User: The target is a chalcone isomerase family protein from Gammaproteobacteria, possibly a single domain of it, and the binder is a nanobody.

Target: MALLILTTARAYASPTEQLEPVGSTTLKVMFWTIYDSTLYTNNGEYQGIEPGLALRINYRRNIKRAQLISATRDQWQELDVYDPSFSESWLQELEALLPNIKRGDSITLLIEGDMSATFFHNEKPLGRLRDARFTESFLAIWLAENSAYPKLRNQLLGLN

Starting design: QVQLVESGGGLVQAGGSLRLSCAASGRTDLIAAMGWFRQAPGKEREFVAVVIKLGSLLDYAHSVKGRFTISRDNAKNTVYLQMNSLKPEDTAVYYCAVILLLPDDRHELYWGQGTQVTVSS

Backbone model:
Amino acid sequence: MALLILTTARAYASPTEQLEPVGSTTLKVMFWTIYDSTLYTNNGEYQGIEPGLALRINYRRNIKRAQLISATRDQWQELDVYDPSFSESWLQELEALLPNIKRGDSITLLIEGDMSATFFHNEKPLGRLRDARFTESFLAIWLAENSAYPKLRNQLLGLN
Amino acid sequence: QVQLVESGGGLVQAGGSLRLSCAASGRTDLIAAMGWFRQAPGKEREFVAVVIKLGSLLDYAHSVKGRFTISRDNAKNTVYLQMNSLKPEDTAVYYCAVILLLPDDRHELYWGQGTQVTVSS
């Protein structure tokens, strides 16, 4: 008789609980420490933007939702991945999904098997954006090879 | 190098408003933050407001919260300071500041020439 206990493990564990850390970095601009971030994969190695990759941002400051959206647009433009056909609709979905951030909050993005992105706030699911192009464009903010901040990128990738 | 062009200062009566602007040019791809400091006669330069582009933080000195609003136009690499409910103690030279974050994780700080704000009672 299969035990019902095995089917009732419903407590939503941390989205990174079964993942291995790859690397971490701290975003600091002079006297302002903004957040810590940690990249996770299934085996602790970065091999590209793929299912099972997660990025966790632990905020050290209060951040308004509007500022998260504005920063995302700005970074997409700087990285030359902004596409007027798609980017504003993705920003509208993000604005509907993301909270205002309080200091100490976390936001985690997990790449699902279909390359969609599931967002978590303090380890509770917020929602899912079902477009692989979104997932790649959003994670480019931290992981693109053309990053203006290669030291921060290397720290996330565990390359030091 | 980064070049900064400030404008918008002047004389205003207490309770009035001014809007400062500062346009950055040069190595603008590395700008991580833009902000405002001020220096009153006989005092040290003090922080007023900052917008941190990387990470999207807005921060204010306690003395200006609720009265001043910082904003930016990234396409023009320009930062604005909307100053409302001005008080005589806001009288100072206001300096635009730009902070670069370099690829090797060093910071560089650049200052504008300053613009005078005078608030009469």

How does this design sit on the target?

Model: The structures and binding effects described here may be plausible, but all are computed, not measured. Numbering runs sequentially along each chain, without an antibody scheme.

The binder's F47, V50, I52 and L57 gather around target W32, while binder D59 hydrogen-bonds to that tryptophan and forms a salt bridge with target R61. CDR2 also reaches the target helix carrying Q67. In CDR3, I99 and H107 cover target V29 and M30, and L101, P103 and D105 lie along target Y149 to K151. This design is the first reference, and any design predicted to improve on the reference replaces it.

User: What does D104Q do?

Model: D104, in CDR3, only grazes target K151. The mutation is computed to be strongly unfavorable, so the reference stays. Q104 finds no lasting partner, and neighboring P103 loses its contact with target P150. These small changes do not explain so large an effect.

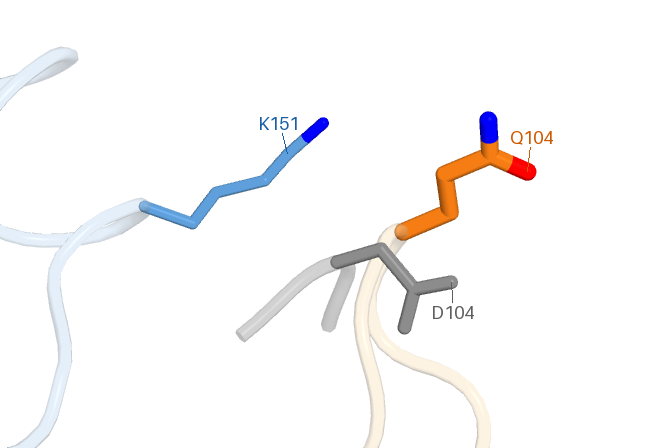
D104Q beside target K151, with the old side chain in gray, the new one in orange and the target in blue. Dashes in these pictures mark polar contacts in a single prediction; some don't hold up in repeat predictions, and the text doesn't count them.

User: And D105Y, next door?

Model: D105 rests against target K151. The predicted effect is about neutral, and the mutation is not kept. Y105 hydrogen-bonds to the backbone of target T26 and K28 and lies against K28 and L152. It seems to trade one set of contacts for another of similar worth.

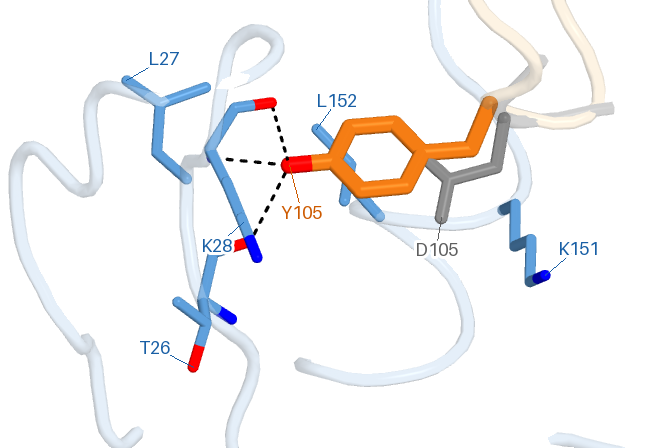
D105Y with target T26, L27, K28, K151 and L152.

User: How about I99L together with H107Y?

Model: Both CDR3 residues touch target V29 and M30, and H107 also hydrogen-bonds to the M30 backbone. Here the predicted effect is strongly negative, and both mutations are dropped. L99 retains only M30, while Y107 touches V29 and bonds to the backbone of target K28 instead. Binder A32 also loses V29. A poorer fit around this hydrophobic pair may be the cause, though neither mutation can be blamed alone.

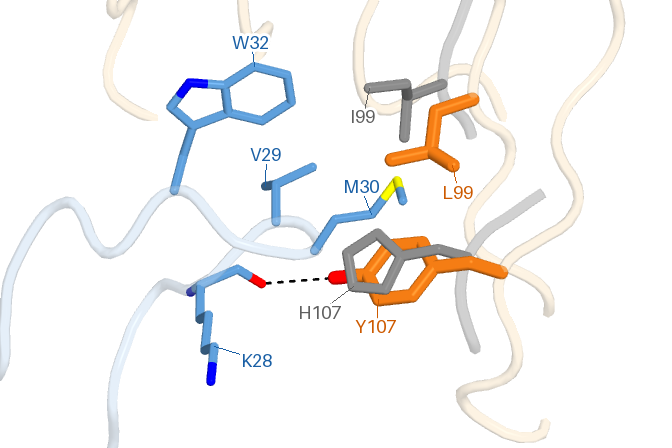
I99L and H107Y with target K28, V29, M30 and W32.

User: What happens with L101K and L102F?

Model: In CDR3, L101 leans on target Y149, and L102 has no stable contact. The pair is computed to be favorable, making this design the reference. K101 stays against Y149 and adds a hydrogen bond to the backbone of target K28, while F102 just brushes Y149. Binder I99 gains target W32, and binder L109 gains target M30. Lysine may suit the site because its long hydrocarbon stem can pack while its tip donates a hydrogen bond, but the credit belongs to the pair.

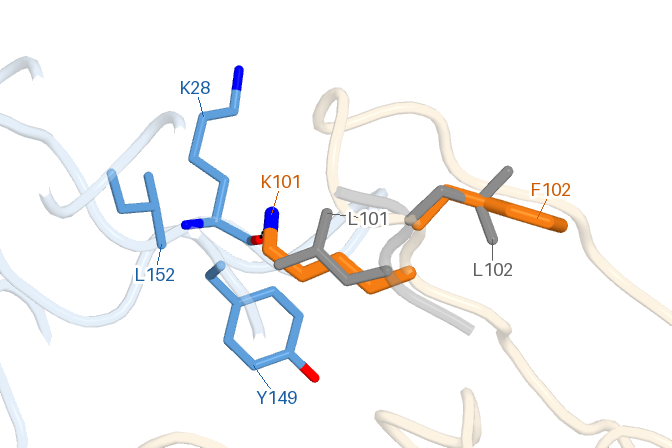
L101K and L102F with target K28, Y149 and L152.

User: What about A32P with L57H?

Model: A32, in CDR1, touches target V29, and L57, in CDR2, lies against target W32, I34 and R61. This combination is computed to be highly unfavorable and is discarded. The binder cannot be placed reliably, so there are no new contacts to read. Proline could distort CDR1, or histidine could fit poorly on a largely hydrophobic patch, but both ideas are conjecture.

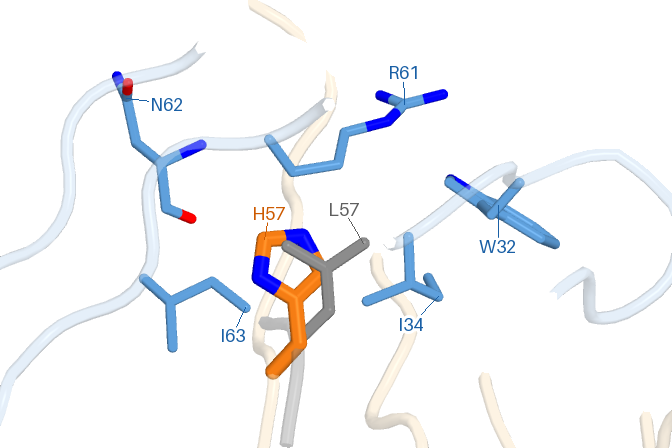
L57H, laid onto the earlier design's pose, with target W32, I34, R61 and I63.

User: What does H107Q do?

Model: In the current reference, H107 covers target V29 and M30 and hydrogen-bonds to the backbone of K28 and M30. The prediction is essentially unchanged, so histidine stays. Q107 reproduces those contacts, although a few elsewhere are lost, including binder L57 with target I34. Its amide can probably stand in for histidine's ring nitrogens.

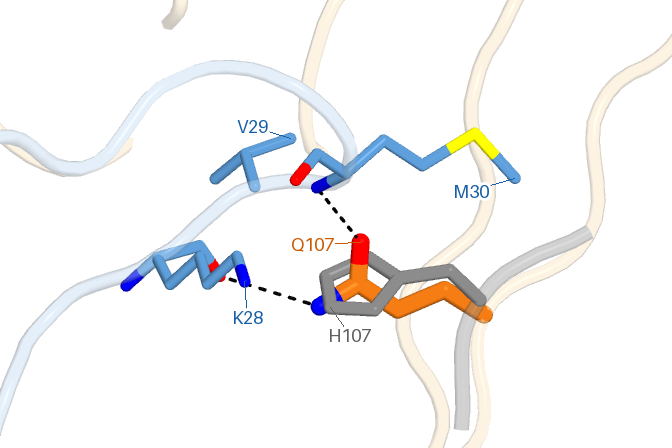
H107Q with target K28, V29 and M30.

User: And S56G?

Model: S56, in CDR2, sits against target Q67 and hydrogen-bonds to its backbone. The predicted effect is positive, and S56G joins L101K and L102F in the reference. G56 only skims target I63, Q67 and A71, so the contacts do not account for the gain. Glycine's flexibility might help this version of the loop settle beside the helix.

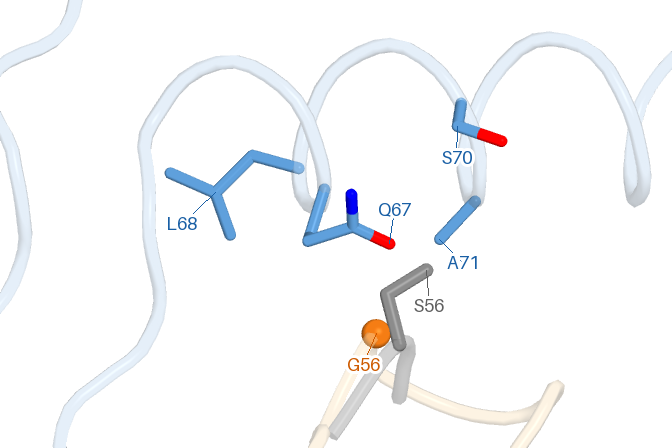
S56G with target Q67, L68, S70 and A71.

User: How do G55Y and D59T fare together?

Model: G55, in CDR2, has only faint contact with target L27, I34, Y35, I63, L68 and A71. Binder D59 holds target W32 and R61. The design is computed to be favorable and becomes the reference.

Y55 nestles among target I34, Y35, I63, Q67, L68 and A71. T59 gives up W32 and the salt bridge but hydrogen-bonds to R61. In CDR3, K101 gains a bond to the backbone of target A148, and D105 gains target Y149 and P150. The ring plausibly fills a hydrophobic hollow between strand and helix that glycine leaves empty, although its share cannot be separated from that of D59T.

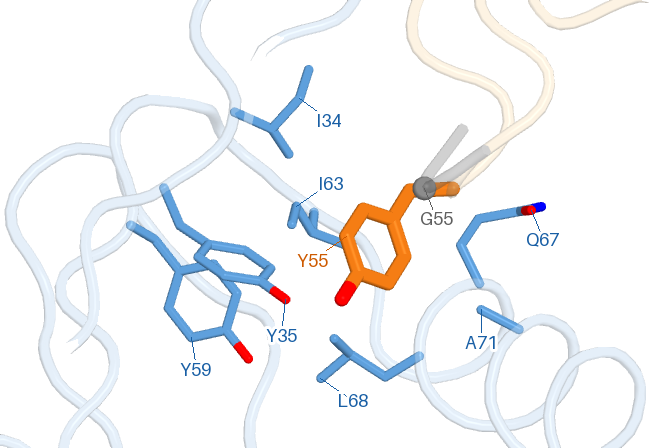
G55Y, with the old binder laid onto the new pose, among target I34, Y35, I63, Q67, L68 and A71.

User: What about Y55N with D105S?

Model: Y55 occupies that hollow, while D105 lies along target Y149 to K151 and bonds to the K151 backbone. The predicted effect is negative by a wide margin, and the reference stands. No trustworthy arrangement of the complex emerges. A small polar asparagine would probably replace the ring poorly, but shortening residue 105 may also contribute.

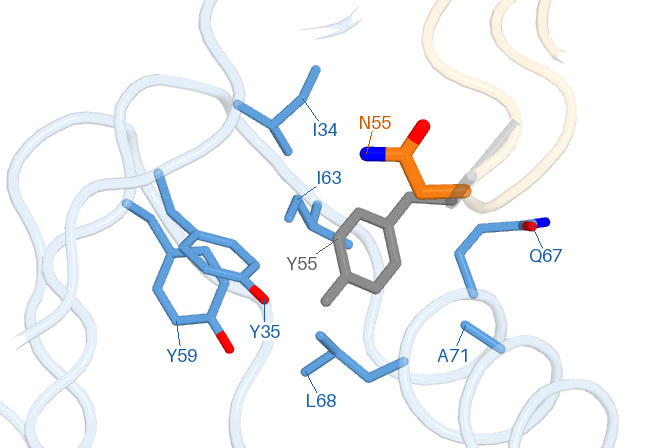
Y55N, laid onto the earlier design's pose, with target I34, Y35, I63, Q67, L68 and A71.

User: What does P103F do?

Model: P103, in CDR3, now makes only glancing contact with target A148 and P150. The mutation is computed to be roughly neutral and is not carried forward. F103 hardly reaches P150, which suggests that the ring has little to pack against.

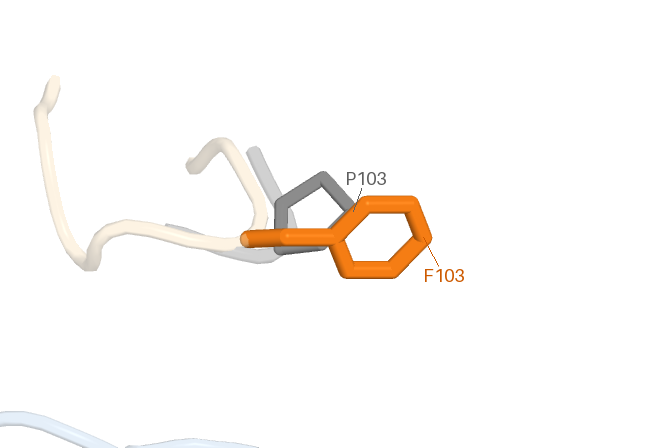
P103F, with no target residue near enough to be drawn.

User: And L57F with L58F?

Model: In CDR2, L57 touches target I34 and R61, and the backbone of L58 hydrogen-bonds to R61. Together the mutations are computed to be very unfavorable, so both leucines stay. The binder shifts, with F57 spreading over target W32, I34, R61 and I63, and F58 meeting target Q67. Meanwhile binder Y55 loses I34 and I63, and binder I52 loses W32. The added bulk appears to displace its neighbors.

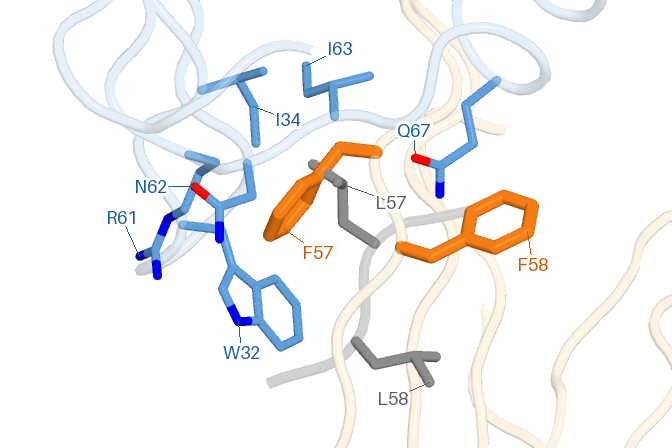
L57F and L58F with target W32, I34, R61, I63 and Q67.

User: What if G56S puts the serine back?

Model: G56 now only brushes target Q67. The predicted effect is close to nil, and glycine remains. The backbones of S56 and Y55 both gain hydrogen bonds to Q67. Glycine's earlier advantage seems to depend on its surroundings, since it fades with Y55 and T59 present.

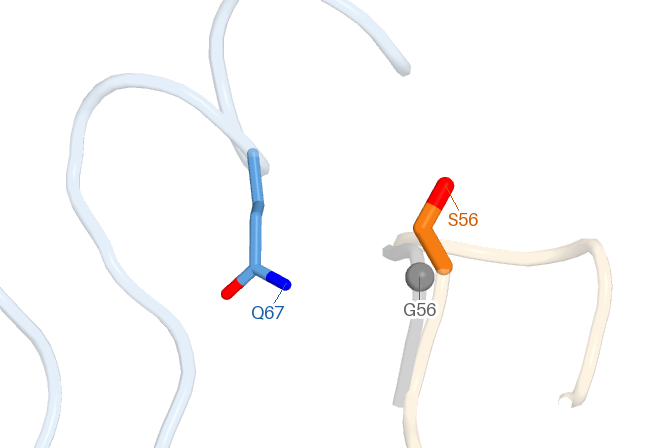
G56S beside target Q67.

User: How about G56W with D104N?

Model: G56 lies at the fringe of target Q67, and D104 at the fringe of target P150 and K151. This design is computed to be about neutral, leaving the reference as it is. W56 rests on Q67, N104 stays marginal, and binder D105 loses P150. Position 56 apparently has room for a large side chain, though the two mutations could be offsetting each other.

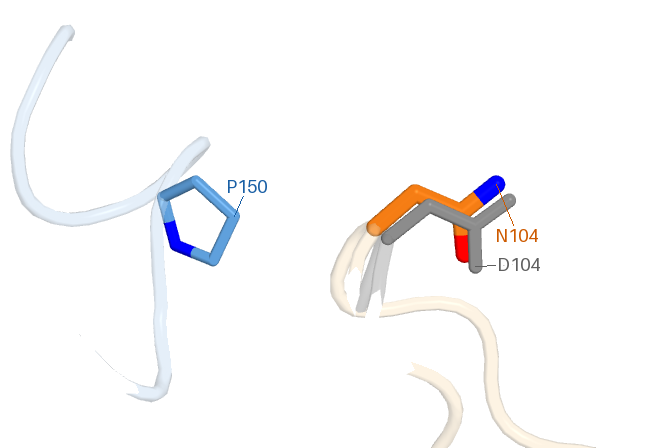
D104N near target P150.

User: What happens with Y55I and D104W?

Model: Y55 spans the hollow from target I34 and Y35 to the helix, while D104 scarcely meets target P150 and K151. The predicted effect is sharply negative, and neither mutation is kept. I55 holds target I34, I63 and L68 but misses Y35, Q67 and A71. W104 leans on K151, while binder D105 loses P150 and binder L109 loses target M30. Isoleucine may be too small for the hollow, or tryptophan may disturb CDR3, or both.

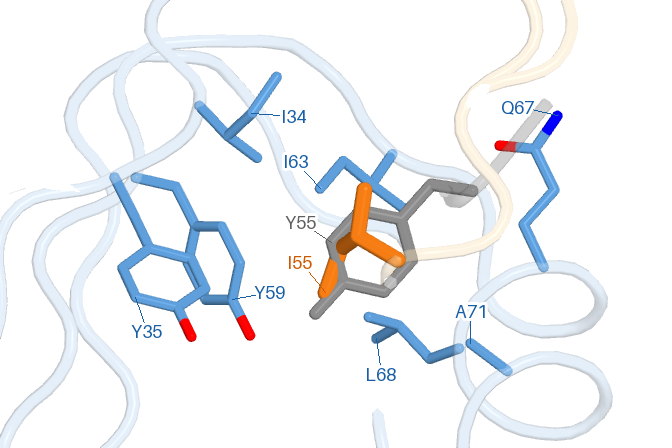
Y55I among target I34, Y35, I63, Q67, L68 and A71.

User: And L57F by itself?

Model: L57 lies against target I34 and R61, close to binder Y55. On its own, the mutation is computed to be strongly unfavorable, so the reference holds. F57 again covers target W32, I34, R61 and I63, and again binder Y55 loses I34 and I63 while binder I52 loses W32. This mutation is therefore enough for a large predicted loss without L58F, probably because the ring gains its contacts at its neighbors' expense.

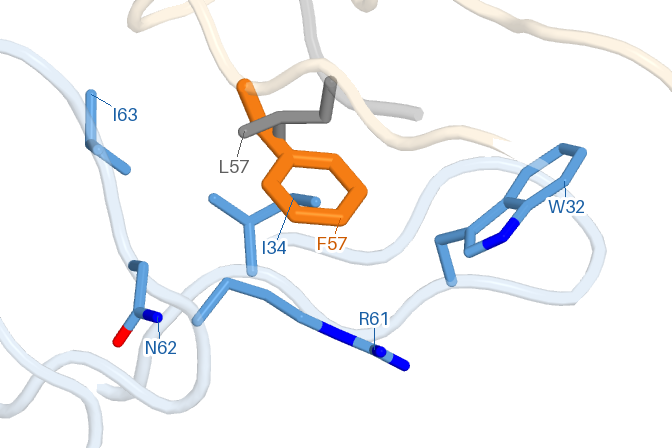
L57F with target W32, I34, R61 and I63.

User: Which design is best overall?

Model: It is the one carrying G55Y, S56G, D59T, L101K and L102F. Its predicted binding is far better than that of the starting design, and its interface is modelled with confidence.

Final design: QVQLVESGGGLVQAGGSLRLSCAASGRTDLIAAMGWFRQAPGKEREFVAVVIKLYGLLTYAHSVKGRFTISRDNAKNTVYLQMNSLKPEDTAVYYCAVILKFPDDRHELYWGQGTQVTVSS

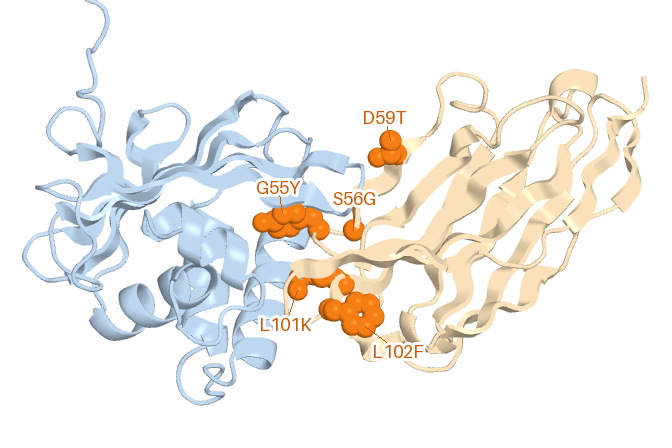
The whole final complex, with the target in pale blue, the binder in pale orange and the side chains that differ from the start as orange spheres.

User: What does this target want from a binder?

Model: The predictions favor hydrophobic cover of target V29 to I34, supplied by binder F47, V50, I52, L57, I99 and L109, together with tyrosine at 55 in the hollow beside the helix. Leucine is preferred to phenylalanine at 57. Polar contacts border this core: binder T59 and the L58 backbone bond to target R61, and binder K101 and D105 bond to the target backbone at A148 and K151. Y55 with T59, and K101 with F102, are favored as pairs, so their individual shares are uncertain.

There is predicted latitude for glycine or serine at 56 once Y55 and T59 are present, phenylalanine at 103, glutamine at 107 and, in the starting design, tyrosine at 105. The predictions argue against L57F and D104Q individually, and against the pairs A32P with L57H, I99L with H107Y, Y55N with D105S, and Y55I with D104W. Overall, they favor side chains that fill open space without crowding out neighbors already in place.